# Shaping a minibinder against a bacterial glutathione peroxidase

The target is a glutathione peroxidase from Pseudomonadaceae, a member of an enzyme family that reduces peroxides.

Target sequence: MSENLLSIPCTTIKGEQKTLADFAGKAVLVVNTASKCGFTPQYKGLEKLWQDYKDQGLVVLGFPCNQFGKQEPGDEGAISGFCELNYGVSFPLFKKIDVNGDQAHPLFVQLKKQAPGLLGSERIKWNFTKFLIGKDGKLVKRFAPLTKPEELTGEIEALLR

The site consists mostly of loops. The target offers hydrophobic surface at Phe39, Trp126 and Leu146, exposed backbone around Gly38 and Gly69, and charged groups at Lys70, Lys148 and Glu151. An 83-residue minibinder addresses it with two helices.

Starting binder: QLPNLKGYSKSAKKLFEAIDFQFKAMNATPKEISEETRKEFHEEFLDMIEAVYLDGMISKKEYKDIVKFFNKKFKELEKKANQ

Predicted starting complex, target first:
């Protein structure tokens, strides 16, 4: 068994300390995000997933990341304001983090190890890579940036049954 | 401006559209993006397109067409940024 995902400390965009244990019993969708990316319109689909499934036990967690083309340069206030104003984002956002390299946040280090991409590559390749975690805290699957949020409904519903 | 997408796979169409959206955004304020940032973006976005191809989501022909489109849009951005 790999390291327990539920115990890894995360900091919300407002500075509050949390772990995934705060979402225990829920399916968790973890996404690295950016405000100035060609895939940024996916925020709307992520918000729809959140609204459609939150009362059934889904939580969507957005982790802003500036590592891909420096497409998330602003501070946390600017990021939060942009997401709400332009896409109506109401799901939890976290403090900006790294997902690759020596300073990668421990959550993403574990997510990458437990669900590598095709050909076994752990490296996250772009913004809007998604990781789906079951209610038991076990990582189920990584989804590529090109996979739109609305394409995840079958996988999500299977976990929520 | 997007090319005619008729005949492309769903995955290829998503990439063309993402590229178009990206460059419309960058071209609104091209001088606000440093040369170093543009070079990093160029390398990293191409790496992502290649990963999509190696994952089998697009054909070799689609990959070549998308890279050509991306590089054309990037060249246009570079011209605007340097005017």
């Amino acid at each position: 068994m790999s390291e327990n995902l539920l115990s890894i400390p995360c900091t919300t965009i407002k500075g509050e300390q949390k772990t995934l244990a705060d979402f225990a019993g829920k399916a968790v969708l973890v996404v690295n995000t950016a405000s100035k990316c060609g895939f940024t319109p996916q925020y709307k689909g992520l918000e729809k997933l959140w609204q459609d499934y939150k009362d059934q036990g889904l939580v969507v967690l957005g982790f802003p990341c500036n590592q891909f083309g420096k497409q998330e340069p602003g501070d946390e206030g600017a990021i939060s304001g942009f997401c709400e104003l332009n896409y109506g984002v109401s799901f939890p956002l976290f403090k900006k983090i790294d997902v690759n390299g020596d300073q990668a946040h421990p959550l993403f280090v574990q997510l990458k190890k437990q669900a590598p991409g095709l050909l076994g590559s752990e490296r996250i390749k772009w913004n809007f890579t998604k990781f789906l975690i079951g209610k038991d805290g076990k990582l189920v699957k990584r989804f590529a940036p090109l996979t739109k949020p609305e394409e995840l409904t079958g996988e999500i519903e299977a976990l929520l049954r | 401006q997007l090319p005619n997408l008729k005949g492309y796979s769903k995955s290829a169409k998503k990439l063309f559209e993402a590229i178009d959206f990206q460059f419309k955004a960058m071209n609104a304020t091209p001088k606000e993006i440093s040369e170093e940032t543009r070079k990093e973006f160029h390398e990293e976005f191409l790496d992502m397109i290649e990963a999509v191809y190696l994952d089998g989501m697009i054909s070799k022909k689609e990959y070549k067409d998308i890279v050509k489109f991306f590089n054309k849009k990037f060249k246009e951005l570079e011209k605007k940024a340097n005017q």

Every structure and outcome here is computed, and none is measured. Each trial applies one or more swaps to the incumbent, the best design so far.

## The polar contacts of the two helices

Trial 1 combines K14W, Q22F and E40Q. On the binder's first helix, Lys14 hydrogen-bonds to the backbone of target Leu146, lies against Leu146 and Lys148, and forms a salt bridge with Glu151. Binder Gln22 hydrogen-bonds to the target's Gln71 and its backbone at Lys36 and Gly38, while touching Cys37 and Gly38. On the second helix, Glu40 pairs with target Lys70.

What this variant does to predicted binding is reduce it. It has no reliable placement on the target, so its contacts cannot be read. Plausibly, aromatic rings and a neutral amide cannot replace so many polar interactions, but no single swap can be blamed.

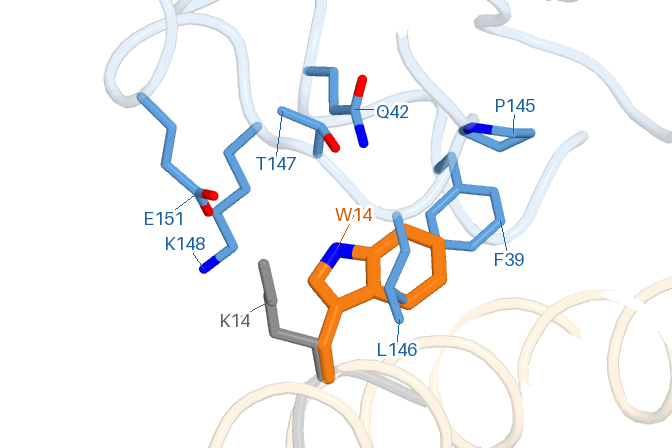
K14W, laid onto the earlier design's pose, with the old side chain in gray, the new one in orange, and target residues including Leu146, Lys148 and Glu151 in blue. The close-ups each come from a single predicted structure, whose polar contacts are dashed; the text goes by what most predictions agree on, which may be fewer bonds.

Trial 2 makes K14F, Q22L and D55L. It replaces the same two hydrogen-bonding residues of the first helix, along with the second helix's Asp55, which rests against target Leu118. Relative to the incumbent, these swaps make the modelled interaction weaker. The bound arrangement is again uncertain. Neither phenylalanine nor leucine has a side chain that can hydrogen-bond to the target's backbone, which may be the cost.

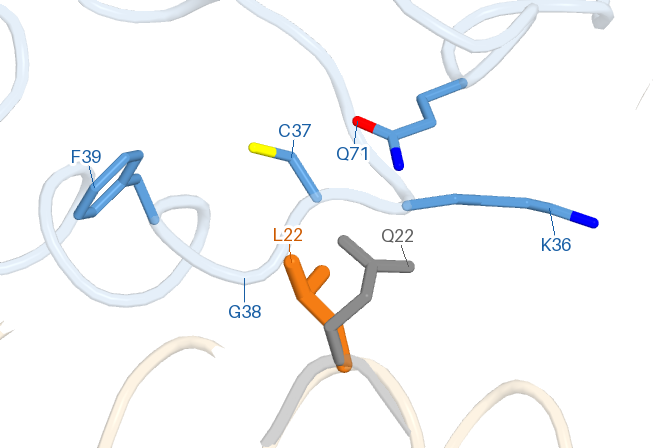
Q22L, laid onto the earlier design's pose, beside target Lys36, Cys37, Gly38 and Gln71.

Trial 3 changes the second helix with T37E, E44F and F45Y. Binder Thr37 touches target Lys70. Binder Glu44 and Phe45 both lean on target Trp126, and Glu44 also hydrogen-bonds to the target backbone at Gly69. With these swaps introduced, predicted affinity falls. No dependable complex emerges, so crowding around the tryptophan and loss of the backbone bond remain only possibilities.

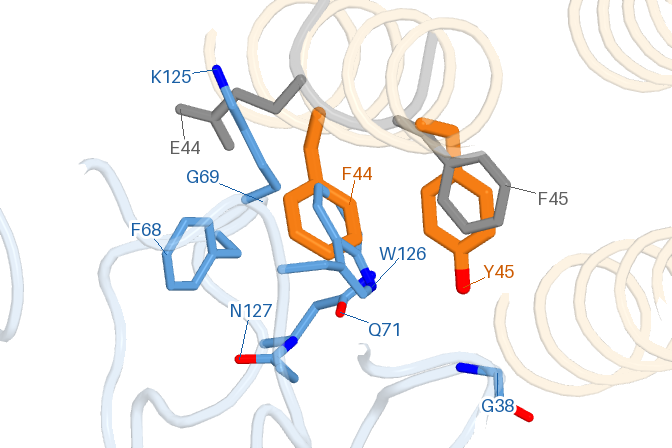
E44F and F45Y, laid onto the earlier design's pose, near target Phe68, Gly69 and Trp126.

Trial 4 brings K10E, L15R and E40R. Binder Lys10 has no consistent partner, Leu15 sits against target Leu146, and Glu40 forms its salt bridge with target Lys70. The computed binding outlook is negative, and the starting design remains the incumbent. The variant's position is too uncertain to inspect. One arginine puts charge at a hydrophobic contact and the other would face a lysine, so either could contribute.

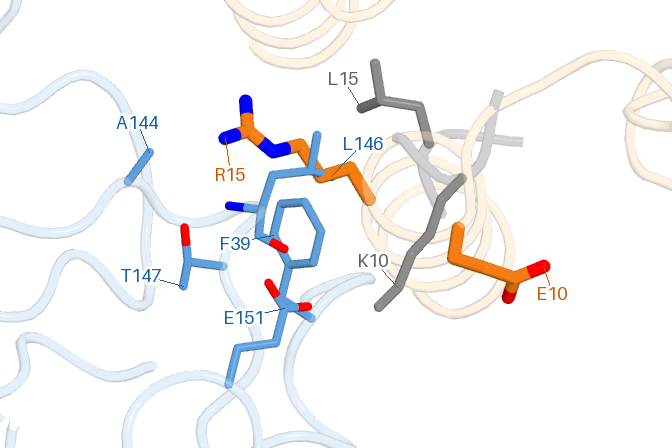
L15R and K10E, laid onto the earlier design's pose, near target Phe39, Leu146 and Glu151.

Trial 5 tests E44Q alone, at the binder glutamate that meets target Trp126 and the backbone of Gly69. The variant is predicted to be strongly affinity-enhancing and becomes the incumbent. Gln44 keeps both contacts, adds a hydrogen bond to the backbone of target Gln67 and touches target Phe68. Nearby, binder Asp47 gains a salt bridge with target Arg123.

Glutamate and glutamine are almost the same size, but a charged carboxylate only accepts hydrogen bonds, whereas an amide also donates them. The amide probably suits this loop because it can satisfy backbone carbonyls without burying a charge.

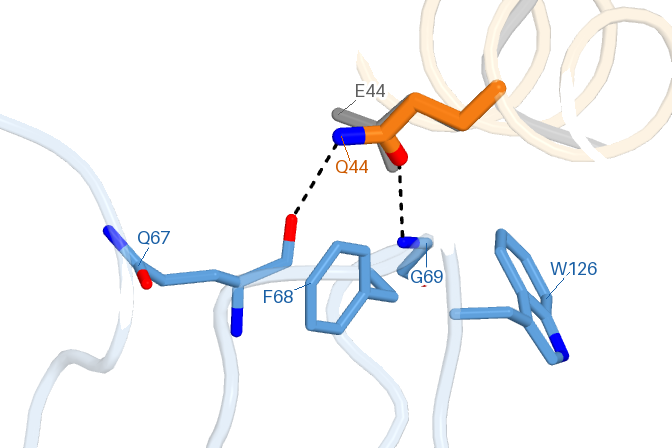
E44Q among target Gln67, Phe68, Gly69 and Trp126.

Trial 6 tries K14L, replacing the binder lysine that links to target Glu151 and the Leu146 backbone. With this swap, expected affinity falls. Leu14 still lies against target Leu146 and Lys148, but the salt bridge and hydrogen bond are gone. This suggests that the lysine's charged tip contributes something that hydrocarbon contact alone cannot supply.

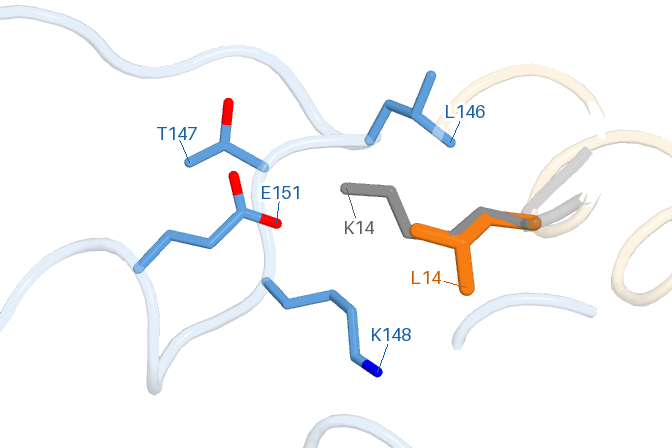
K14L beside target Leu146, Lys148 and Glu151.

## The surfaces around target Phe39, Leu146 and Cys37

Trial 7 combines S11A, A18Q and V52T. Binder Ser11 only grazes target Leu146, Ala18 sits against target Phe39, and Val52 meets Leu146 from the second helix. The effect on predicted binding is a large reduction.

Gln18 contacts target Gly38 and Phe39, while Ala11 and Thr52 hardly reach Leu146. Elsewhere, binder Lys14 loses its backbone hydrogen bond and its contact with target Lys148, and binder Gln22 loses its bond to target Lys36. A larger residue at position 18 may push the first helix away from its partners, although the other two swaps could share responsibility.

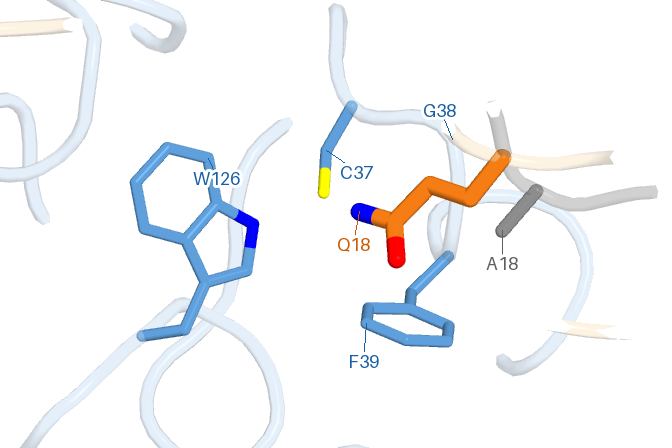
A18Q near target Cys37, Gly38, Phe39 and Trp126.

Trial 8 makes L15I, at the binder leucine resting on target Leu146. Relative to the incumbent, it makes the computed interaction weaker. Ile15 touches the same residue, so the contacts do not explain the difference. Isoleucine branches closer to the backbone and may fit this helical position less comfortably.

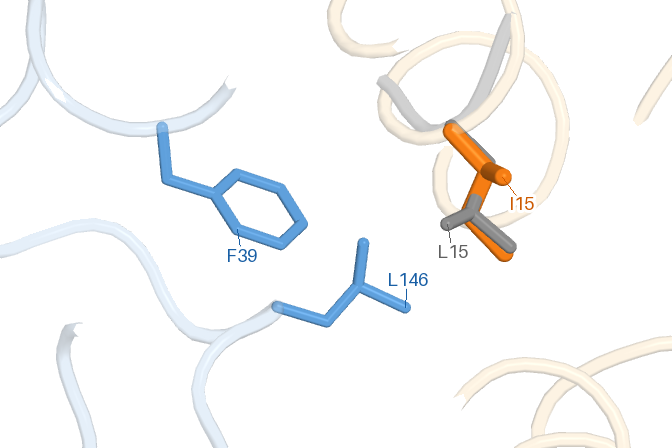
L15I beside target Phe39 and Leu146.

Trial 9 moves to a binder loop with M57F, where the methionine also lies against target Leu146. With phenylalanine introduced, modelled affinity drops. Phe57 makes only glancing contact with that leucine. A rigid, bulky ring may be harder to accommodate here than a flexible chain.

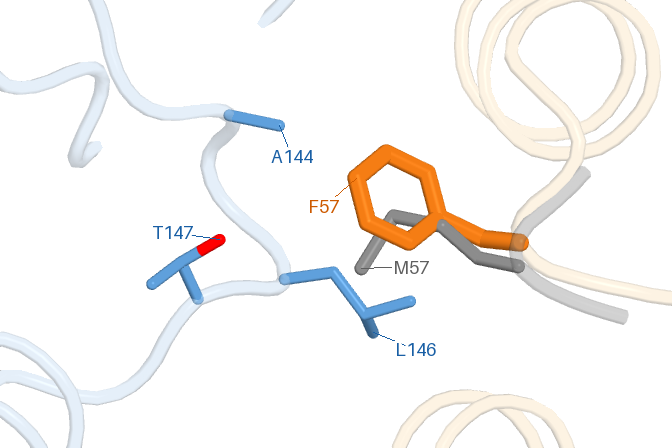
M57F near target Ala144, Leu146 and Thr147.

Trial 10 tests A25I on the first helix, where the alanine has no consistent contact with the target. The predicted binding outlook is strongly positive, and A25I joins E44Q in the incumbent. Ile25 reaches target Lys36 and Cys37, on the loop that binder Gln22 already engages. The larger hydrophobic side chain probably fills space that alanine leaves empty, extending the interface by about a helical turn.

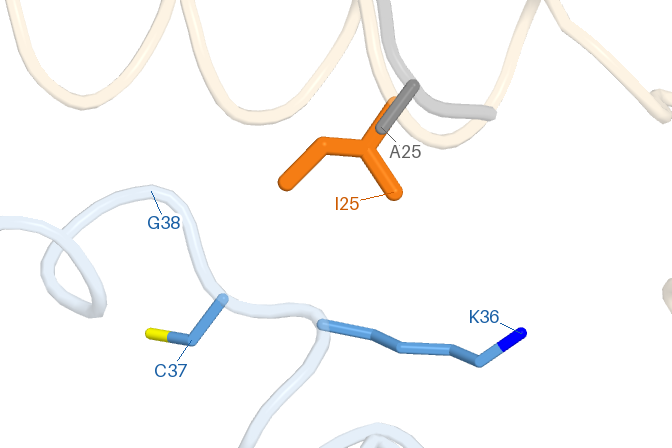
A25I beside target Lys36, Cys37 and Gly38.

Trial 11 makes S11V, at the binder serine that skims target Leu146. The variant is predicted to be sharply affinity-lowering. Val11 is just as marginal a contact, and binder Met57 comes away from Leu146, but these small changes do not account for so large an effect. Both replacements tried at position 11 remove a hydroxyl, so the small, polar serine may help maintain the binder's local structure.

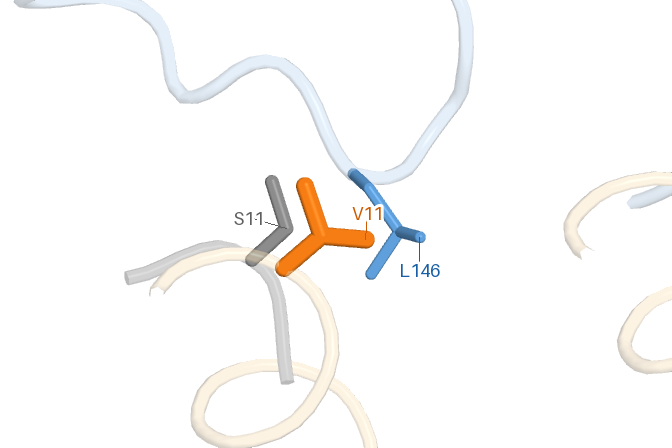
S11V near target Leu146.

Trial 12 tries V52I, adding one carbon to a binder side chain that touches target Leu146. With this swap, computed affinity stays about where it is, and the incumbent keeps valine. Ile52 has the same partner and finds no other, so the extra carbon appears to be tolerated without adding much.

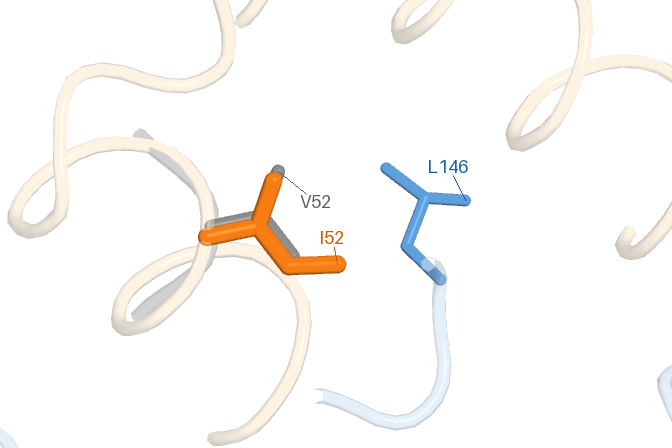
V52I beside target Leu146.

## The stretch from target Leu118 to Glu151

Trial 13 makes D55E, lengthening the acidic binder residue next to target Leu118. What this does to predicted binding is essentially nothing, so aspartate stays. Glu55 meets the same leucine and gains no salt bridge. With no charged partner engaged, extra reach seems to matter little.

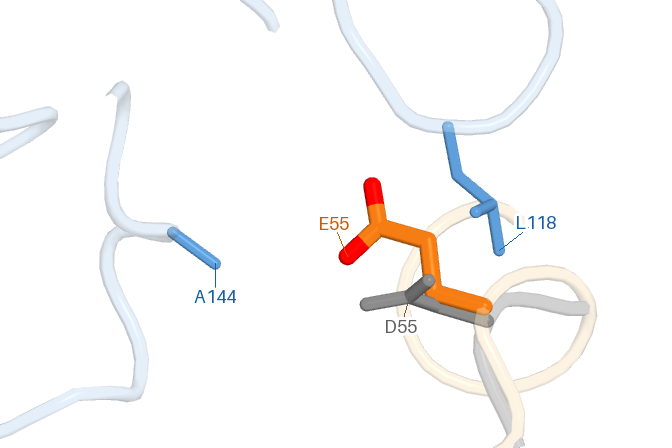
D55E near target Leu118 and Ala144.

Trial 14 tests M57V, at the binder's loop methionine beside target Leu146. It makes the modelled interaction neither clearly stronger nor weaker, and the incumbent stands. Val57 scarcely reaches Leu146, and binder Leu54 loses a contact with target Leu118. Valine and phenylalanine both give up most of the Leu146 contact, yet only phenylalanine fares worse. That points to the ring's size or shape as the likelier problem in trial 9.

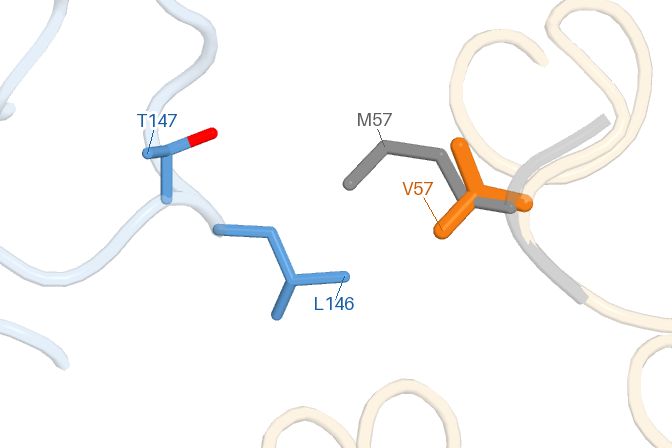
M57V near target Leu146 and Thr147.

Trial 15 combines K14R, F21L and M48F. Binder Lys14 engages target Leu146, Lys148 and Glu151. Binder Phe21 covers target Gly38 and Pro41, and binder Met48 lies against target Phe39 and Trp126. With these swaps introduced, predicted affinity rises, and all three enter the incumbent.

Arg14 preserves the backbone hydrogen bond and salt bridge, though its positive charge sits close to target Lys148. Leu21 keeps both of its predecessor's partners. Phe48 retains the two aromatic neighbors and also reaches target Lys125 and Pro145. Elsewhere, binder Lys10 pairs with target Glu151, and binder Ala18 and Phe41 pick up target Gly38 and Gly69. In exchange, binder Gln22, Ile25 and Gln44 lose their packing against target Gly38, Cys37 and Phe68, respectively. The broader reach of Phe48 is one plausible contribution, but the gain belongs to the three swaps together.

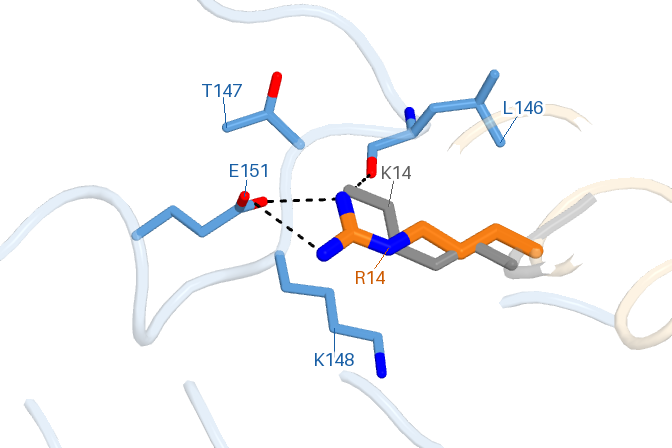
K14R beside target Leu146, Lys148 and Glu151.

Trial 16 tests D55L alone, replacing the binder aspartate against target Leu118 with a hydrophobic residue. The expected binding outlook is neutral, and the swap is not kept. Leu55 maintains the contact, binder Leu54 joins it, and binder Asp47 pairs with target Lys125, while binder Lys10 loses its bridge to target Glu151. These changes may offset one another. The result also suggests that the setback in trial 2 comes from the swaps at positions 14 and 22, although the surrounding design differs.

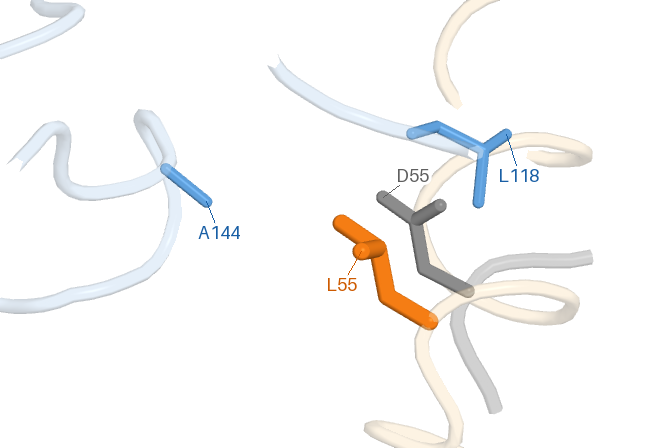
D55L near target Leu118 and Ala144.

## The interface as a whole

The best design overall carries K14R, F21L, A25I, E44Q and M48F. It is predicted to bind far better than the starting design, and its interface is modelled with confidence.

Final binder: QLPNLKGYSKSAKRLFEAIDLQFKIMNATPKEISEETRKEFHEQFLDFIEAVYLDGMISKKEYKDIVKFFNKKFKELEKKANQ

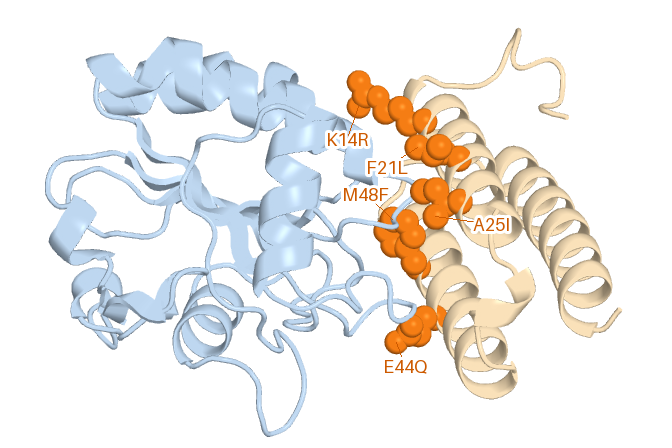
The final complex, with the target in pale blue, the binder in pale orange, and side chains that differ from the start as orange spheres.

The predictions favor a binder that surrounds hydrophobic contacts with hydrogen bonds to the target's loop backbone. The clearest single gains are glutamine at binder position 44, facing target Gln67 and Gly69, and isoleucine at 25, against target Lys36. The favored designs also keep glutamine at 22 for the target's Lys36 to Gly38 loop, glutamate at 40 for target Lys70, and a long, positive side chain at 14 for target Glu151 and the Leu146 backbone.

Between these polar links, the best model places phenylalanines at binder positions 41, 45 and 48 around target Trp126, a small alanine at 18 against target Phe39, and leucine at 21 over target Pro41. Support for these choices comes from modelled contacts and combined swaps. Against target Leu146, the predictions prefer leucine at binder position 15 and accept valine or isoleucine at 52. Position 55 tolerates acidic side chains or leucine, and 57 tolerates methionine or valine.

The predictions argue against replacing binder Ser11, putting a hydrophobic residue at 14, moving the branch point at 15, placing a bulky ring at 57, or removing several polar contacts at once.